# Recognizing a mixed polar and aromatic site on a nucleotidyltransferase domain

A surface that mixes charged and oily groups poses a double problem: a binder must cover the nonpolar side chains while finding partners for the polar groups it takes out of water. This site, on a bacterial nucleotidyltransferase domain-containing protein, set phenylalanines beside carboxylates and basic residues. The starting design was a 78-residue minibinder.

Target sequence: MVTKQQIKQLTMKIVRDFNPVRVILFGSYGYGEPDENSDVDLLVVLPSVENRIRKSSEIHRSVFSGFPLDVIVYSEQSLNERLKKEDFFLREIIQKGQLLYETPDA

Starting binder sequence: MSAAERELRAIIEEVRGGFPERPPGEGEEALLRLAARMSEEQRARVRANLRENARDMRYSRSPRIYERILRSIADAAR

A model of the two together, with the target as the first chain:
């Protein structure tokens, strides 16, 4: 099983390399019962992004996780727009997910 | 099969895109079982959610994201 320390180390690598606004853990590791086959599921919120799917692939390739990993990417703006439209999937992540990192506000 | 179920199945298949043919997962089946019991308002919200999540469902590296999105939508529709 993936440990909390491994998830922390992965998160800090993403923070260093991509400067996200937030990183949120969801799925089994965030609010369920993970097993040996569970993916680590991360929502990575960036200040801006032109192509969410391409950026997700970029992050996935740049990190060496050594374990199954899903990365979903949104910009702050696109996340807010989807939440205004009552997106059930993203709402669940925001309501139940574990905040692993949030950029300091001034 | 009801008209509501048929419409929902068509949208789900469209969102799946070019995935290889395989049996429906539990999330997809849960949504289809709920289709006849959903109000028209609930069905409209489910359709909108499926379409808004289409890119993540279609282009996810993990089949588990596809299933997780469908389960979230089914749970919300209950």

The binder met the target through its third and fourth helices and the loop between them. Helix 3 faced the target's R52, Y74 and the stretch from R82 to F88, while helix 4 ran from the acidic D39 and D41 to F88 and F89.

All structures and binding outcomes here were computed, and none was measured. Each variant was compared with the baseline, the best design up to that point, and its edits were kept only if it improved on that design.

## I73Y

In the I73Y variant, predicted recognition of the target was greatly improved over the starting design. The isoleucine, in helix 4, had packed against target F88. Tyrosine kept that contact and added a hydrogen bond to target D87, suggesting that a ring with a polar tip suited this junction of aromatic and acidic residues. The pose also shifted, and binder N49 traded its contacts with target F88 for R82, D87 and the K85 backbone. This variant became the baseline.

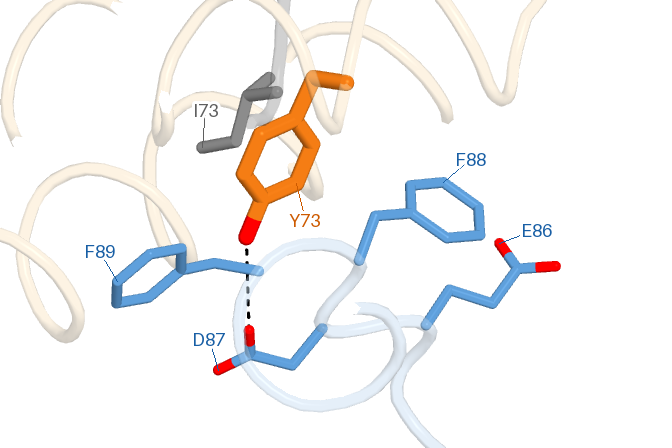
I73Y beside target E86, D87, F88 and F89, with the old side chain gray, the new one orange and target residues blue. Each close-up shows one of several predicted models, with close polar atoms joined by dashes; a bond that most other predictions lack is treated as absent in the text.

## P23R

With P23R, the binder was predicted to bind about as before. Neither proline nor arginine at this loop position made steady contact with the target, so the added charge had no evident partner. The baseline was unchanged.

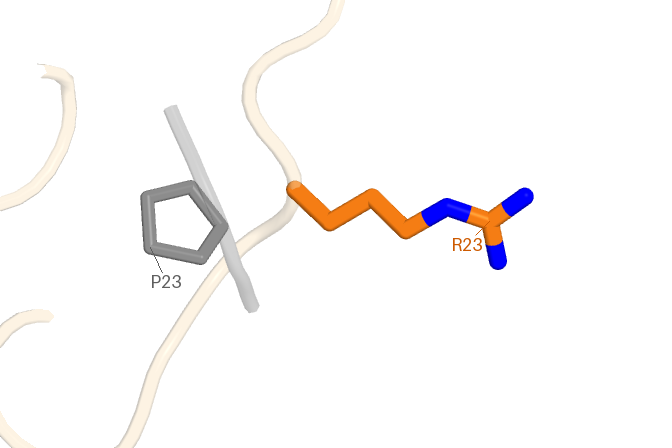
P23R, with the old binder laid onto the new pose and no target residue near enough to draw.

## R58K, R61M and S72D

Relative to the baseline, R58K, R61M and S72D made the design a much poorer predicted binder, with no reliable pose. In the binder's loop, R58 had contacted target I53 and S57, and the backbone of R61 had hydrogen-bonded to target D39. In helix 4, S72 had bonded to the backbone of target F89. An aspartate there may have been repelled by target D87 or E92, but the three edits could not be separated.

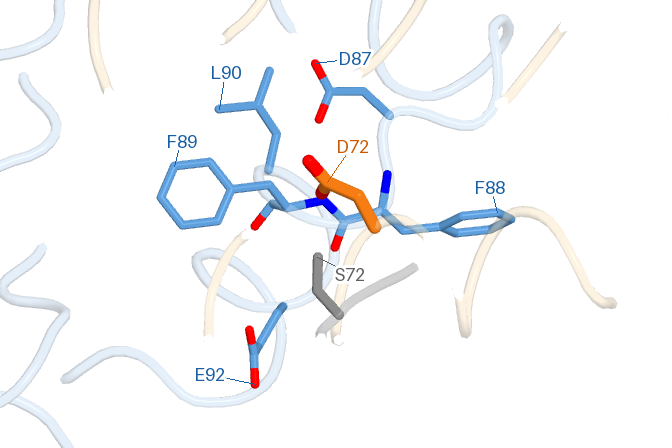
S72D, laid onto the earlier pose, near target D87, F88, F89 and E92.

## R45E, Y73I and A76P

In the variant combining R45E, Y73I and A76P, modelled recognition was far poorer, and the binder found no dependable placement. Glutamate put a negative charge where R45, in helix 3, had formed a salt bridge with target E86. Y73I undid the earlier gain, and proline, which disrupts helices, replaced an alanine resting on target F88. Any of these could have contributed.

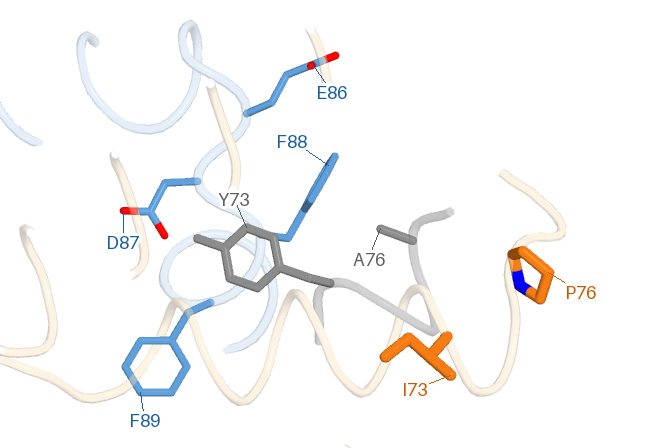
Y73I and A76P, laid onto the earlier pose, beside target E86, D87, F88 and F89.

## N49F, S60G and S72H

Given N49F, S60G and S72H, the binder was expected to bind much less readily, and its pose was uncertain. N49 had hydrogen-bonded to target R82 and the backbone of K85 and E86, which a phenyl ring cannot do. Glycine removed the loop hydroxyl facing target D39 and D70, and histidine added bulk beside the target's F89 backbone.

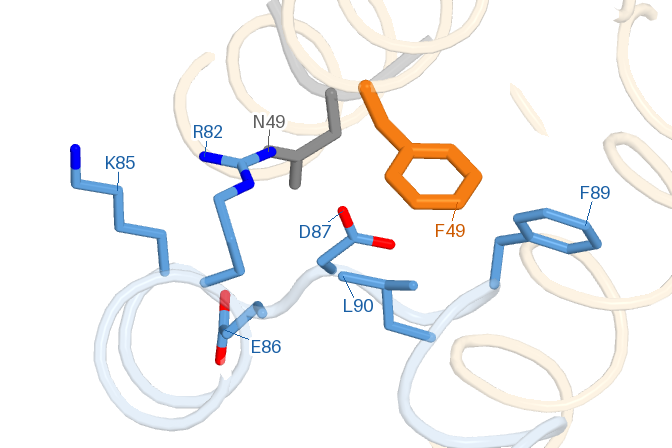
N49F, laid onto the earlier pose, near target R82, K85, E86 and D87.

## R58E

R58E made the design a poorer predicted binder than the baseline. The arginine had packed on target I53 and hydrogen-bonded to its backbone and to S57, whereas glutamate made no lasting contact. Binder S60 and R61 also lost their bonds to target D39, although S62 gained one. The long, hydrogen-donating arginine probably helped to position the loop.

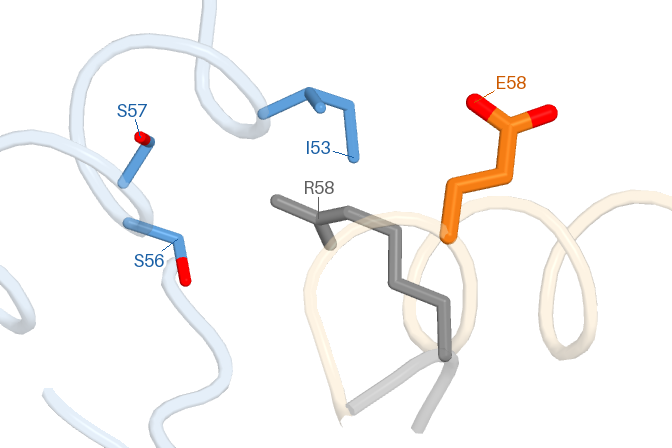
R58E beside target I53, S56 and S57.

## N49V, Y59T and S72V

In the N49V, Y59T and S72V variant, computed recognition fell far below the baseline, with no credible pose. Valines removed the hydrogen-bonding side chains of N49 and S72, and their branching is also less favorable in helices. Y59, in the loop, had only grazed target S57 and D70. No single edit could be blamed.

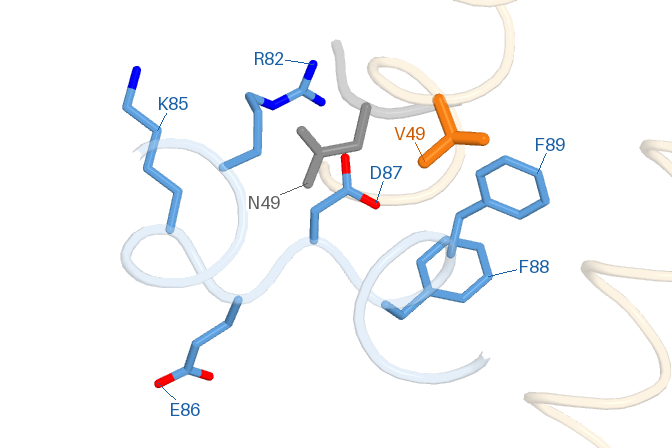
N49V near target R82, K85, E86, D87, F88 and F89.

## N53R, S60D and R68N

Carrying N53R, S60D and R68N, the binder was predicted to bind far less readily and had no well-defined pose. N53, in helix 3, had bonded to target D87 while packing on F89, a space that arginine may have overfilled. S60D brought a carboxylate toward target D39 and D70, and R68N shortened a helix 4 side chain that had lain against target Y31 and E92.

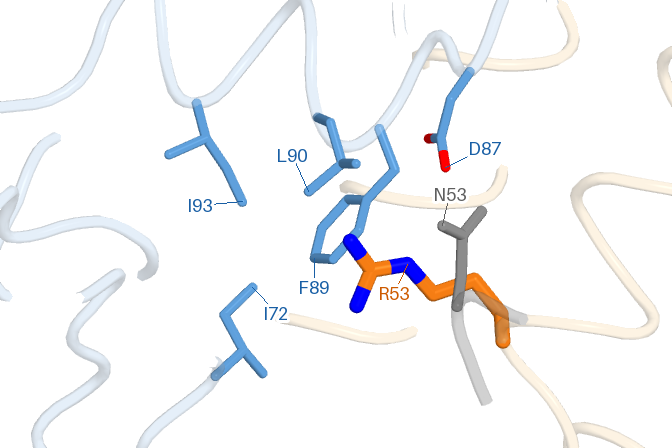
N53R, laid onto the earlier pose, near target I72, D87, F89, L90 and I93.

## I11V, P23R and A36E

Together, I11V, P23R and A36E made the design a better predicted binder than the baseline. These positions, in helix 1, a loop and helix 2, had no steady target contact before or after, and binder S60 even lost its hydrogen bond to target D70. The contacts therefore did not explain the gain. P23R had been neutral alone, but its role in this combination was unknown. All three edits entered the new baseline.

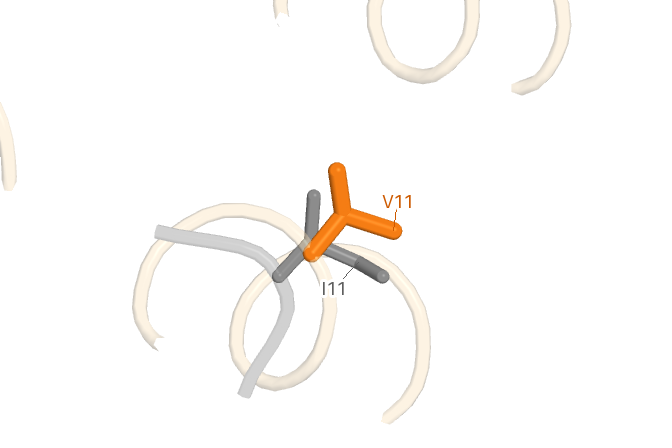
I11V, with no target residue near enough to draw.

## Y73D

In the Y73D variant, predicted recognition was far poorer than in the baseline, and no reliable pose emerged. Tyrosine had both covered target F88 and hydrogen-bonded to D87. Aspartate offered little nonpolar surface and placed a like charge near D87, so it plausibly failed in both roles.

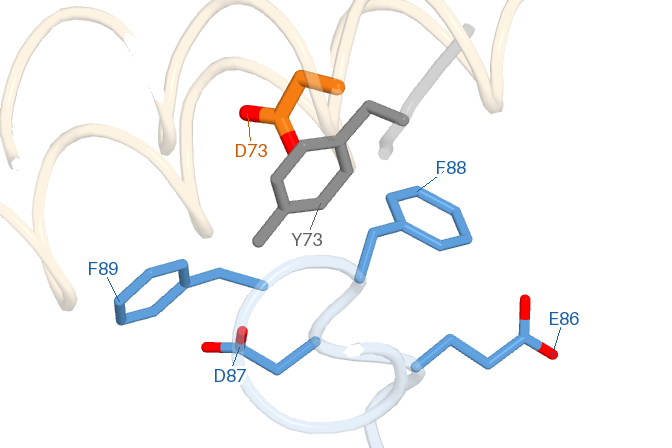
Y73D beside target E86, D87, F88 and F89.

## N53S

With N53S, the binder was expected to bind much less readily. Serine still packed on target F89 but lost the hydrogen bond to D87, presumably for lack of reach. Binder R58 also lost its bonds to target S56 and S57, and binder S72 its bond to the F89 backbone. New packing of binder Y73 on F89 did not compensate.

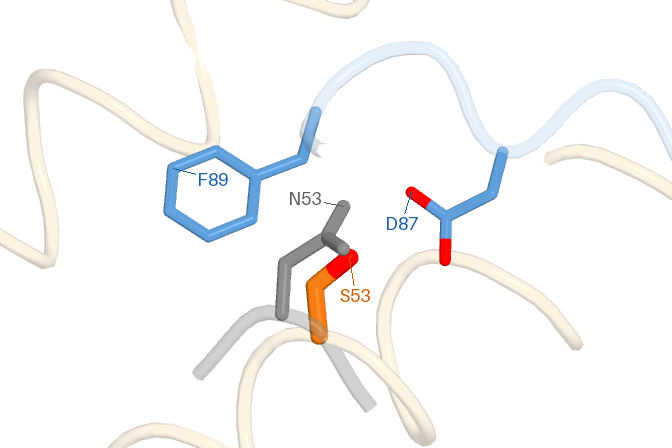
N53S beside target D87 and F89.

## N49R, R58W and R64M

Relative to the baseline, N49R, R58W and R64M gave a far poorer predicted binder whose placement was unresolved. Arginine at 49 brought positive charge toward target R82 and K85. Tryptophan replaced the flexible R58 that had bonded to target S56 and S57, and methionine could not keep the salt bridge from R64, in helix 4, to target D35. Their separate costs were unknown.

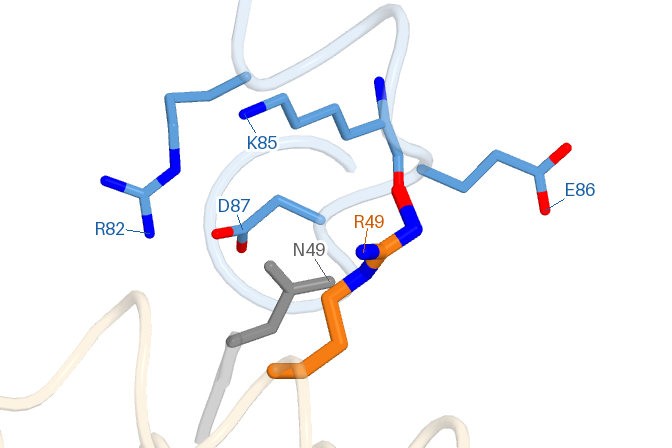
N49R near target R82, K85, E86 and D87.

## E52D, Y59S and R68A

In the E52D, Y59S and R68A variant, modelled recognition was much poorer. The shorter acid at 52, in helix 3, lost the salt bridge to target R52 and made a backbone hydrogen bond to R82. Alanine at 68 gave up a salt bridge to target E92 and only brushed F89. Serine at 59 gained packing on target I53, but binder N49 lost its contacts with R82 and D87. The lost ion pairs were a plausible, unproven cause.

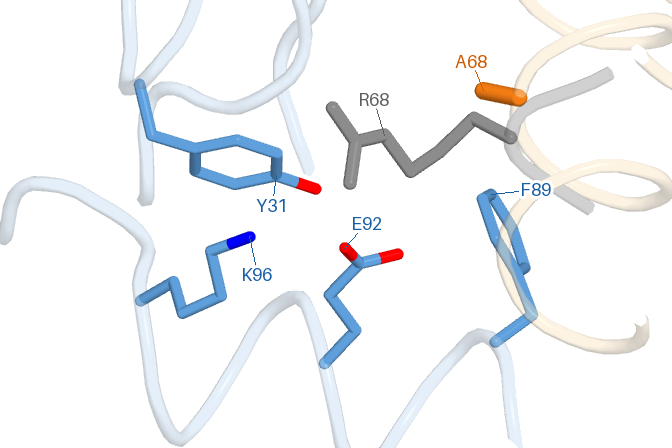
R68A near target Y31, F89, E92 and K96.

## D56I, S72Y and Y73T

Bearing D56I, S72Y and Y73T, the binder was predicted to bind far less readily, with no trustworthy pose. D56, in helix 3, had formed a salt bridge with target R52 and a hydrogen bond with Y74, neither possible for an isoleucine side chain. The other edits moved the tyrosine one position along helix 4, possibly crowding target F88 and F89 while withdrawing the ring's hydroxyl from D87.

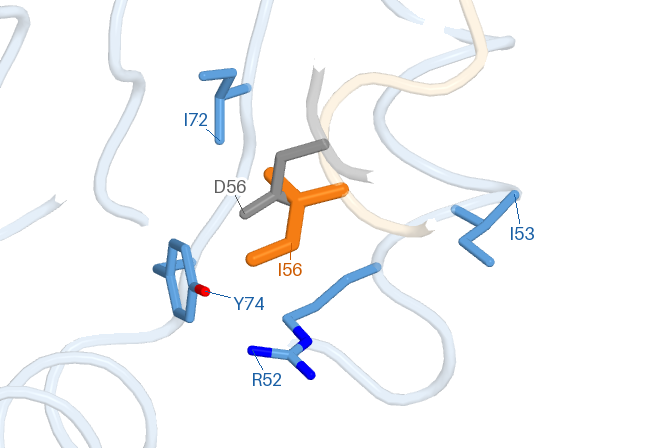
D56I near target R52, I53, I72 and Y74.

## M57L, R61H and Y73M

M57L, R61H and Y73M made the design a much poorer predicted binder than the baseline, in a shifted pose. Leucine at 57, in helix 3, kept target F89 but exchanged F26 and D70 for I72. Histidine at 61 lost the backbone bond to target D39. Methionine at 73 packed on target F88 without bonding to D87, as the original isoleucine had, and binder N49 returned toward F88. That resemblance suggested that packing alone was insufficient at 73, though the edit was not isolated.

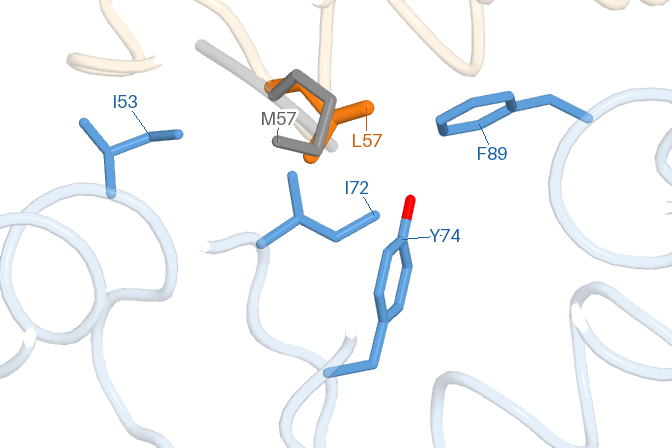
M57L, with the old binder laid onto the new pose, near target I53, I72, Y74 and F89.

## E52Q, R55S and Y73K

In the E52Q, R55S and Y73K variant, computed recognition was far poorer, and the pose moved. Neutral glutamine lost the salt bridge to target R52 and lay against R82 and K85. Serine at 55, in helix 3, removed a like charge near target R52 but also most of the contact with I53. Lysine at 73 packed on target F88 yet formed no bond to D87, despite its complementary charge.

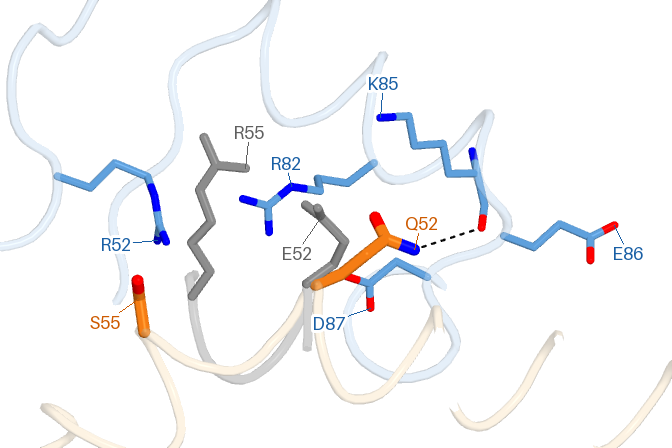
E52Q and R55S, with the old binder laid onto the new pose, near target R52, R82, K85, E86 and D87.

## N53W

With N53W, the binder was expected to bind much less readily. Tryptophan kept a hydrogen bond to target D87 and packed broadly against Y74, R82, D87, F89 and L90. However, the pose shifted: binder N49 lost target R82, and binder E52 left target R52 for R82 and K85. Read alongside N53S, this suggested that position 53 needed enough length to reach D87 without the bulk to displace its neighbors.

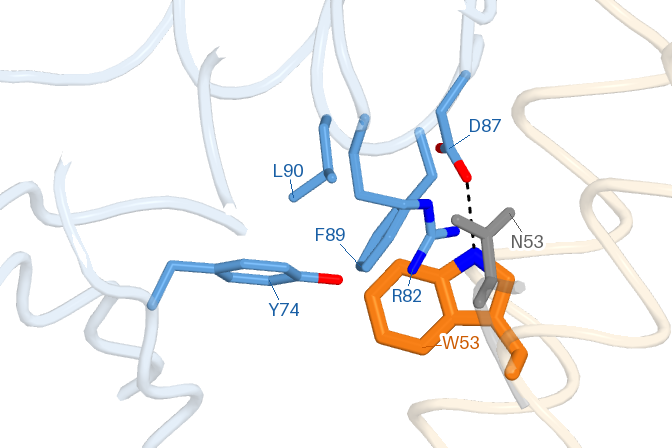
N53W, with the old binder laid onto the new pose, among target Y74, R82, D87, F89 and L90.

## R45E, N53D and R68K

Relative to the baseline, R45E, N53D and R68K gave a far poorer predicted binder, again with an altered pose. Glutamate at 45 lost the salt bridge to target E86. Aspartate at 53 paired with target R82 but sat near the like-charged D87, and lysine at 68 paired with target D41 in place of E92. Binder N49 lost its contacts with target R82, E86 and D87. The new ion pairs apparently did not repay these losses.

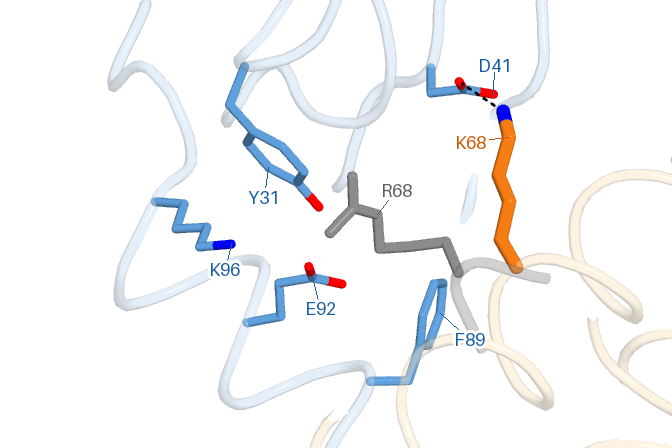
R68K near target Y31, D41, F89, E92 and K96.

## The final design

The best design carried I11V, P23R, A36E and I73Y. It was predicted to bind far better than the start, with a confidently modelled interface.

Final binder sequence: MSAAERELRAVIEEVRGGFPERRPGEGEEALLRLAERMSEEQRARVRANLRENARDMRYSRSPRIYERILRSYADAAR

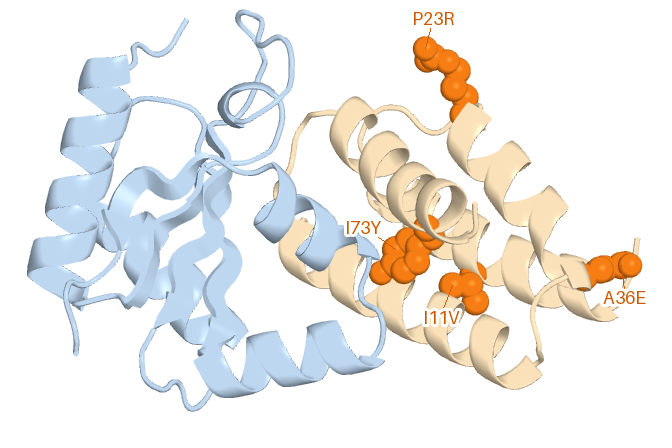
The final complex, with the target pale blue, the binder pale orange and the side chains that differ from the start as orange spheres.

## What this target wants from a binder

The predictions favored neutral hydrogen-bonding side chains that could also pack against the target's D87, F88 and F89. Single edits gave the clearest evidence: tyrosine at binder position 73, spanning target D87 and F88, and asparagine at 53, spanning D87 and F89. They also favored arginine over glutamate at 58, facing target I53, S56 and S57.

Support for the remaining positions came only from contacts and combined edits. The favored design held an amide at 49 for target R82 and the K85 and E86 backbone, acids at 52 and 56 for target R52, and arginines at 45, 64 and 68 for target E86, D35 and E92. Binder M57, I69 and the small S72 and A76 covered the target's phenylalanines.

The predictions disfavored acids beside target D87, a smaller or much larger residue at 53, and every tested replacement of Y73. Additional contacts were no guarantee of improvement when they displaced the polar network already in place.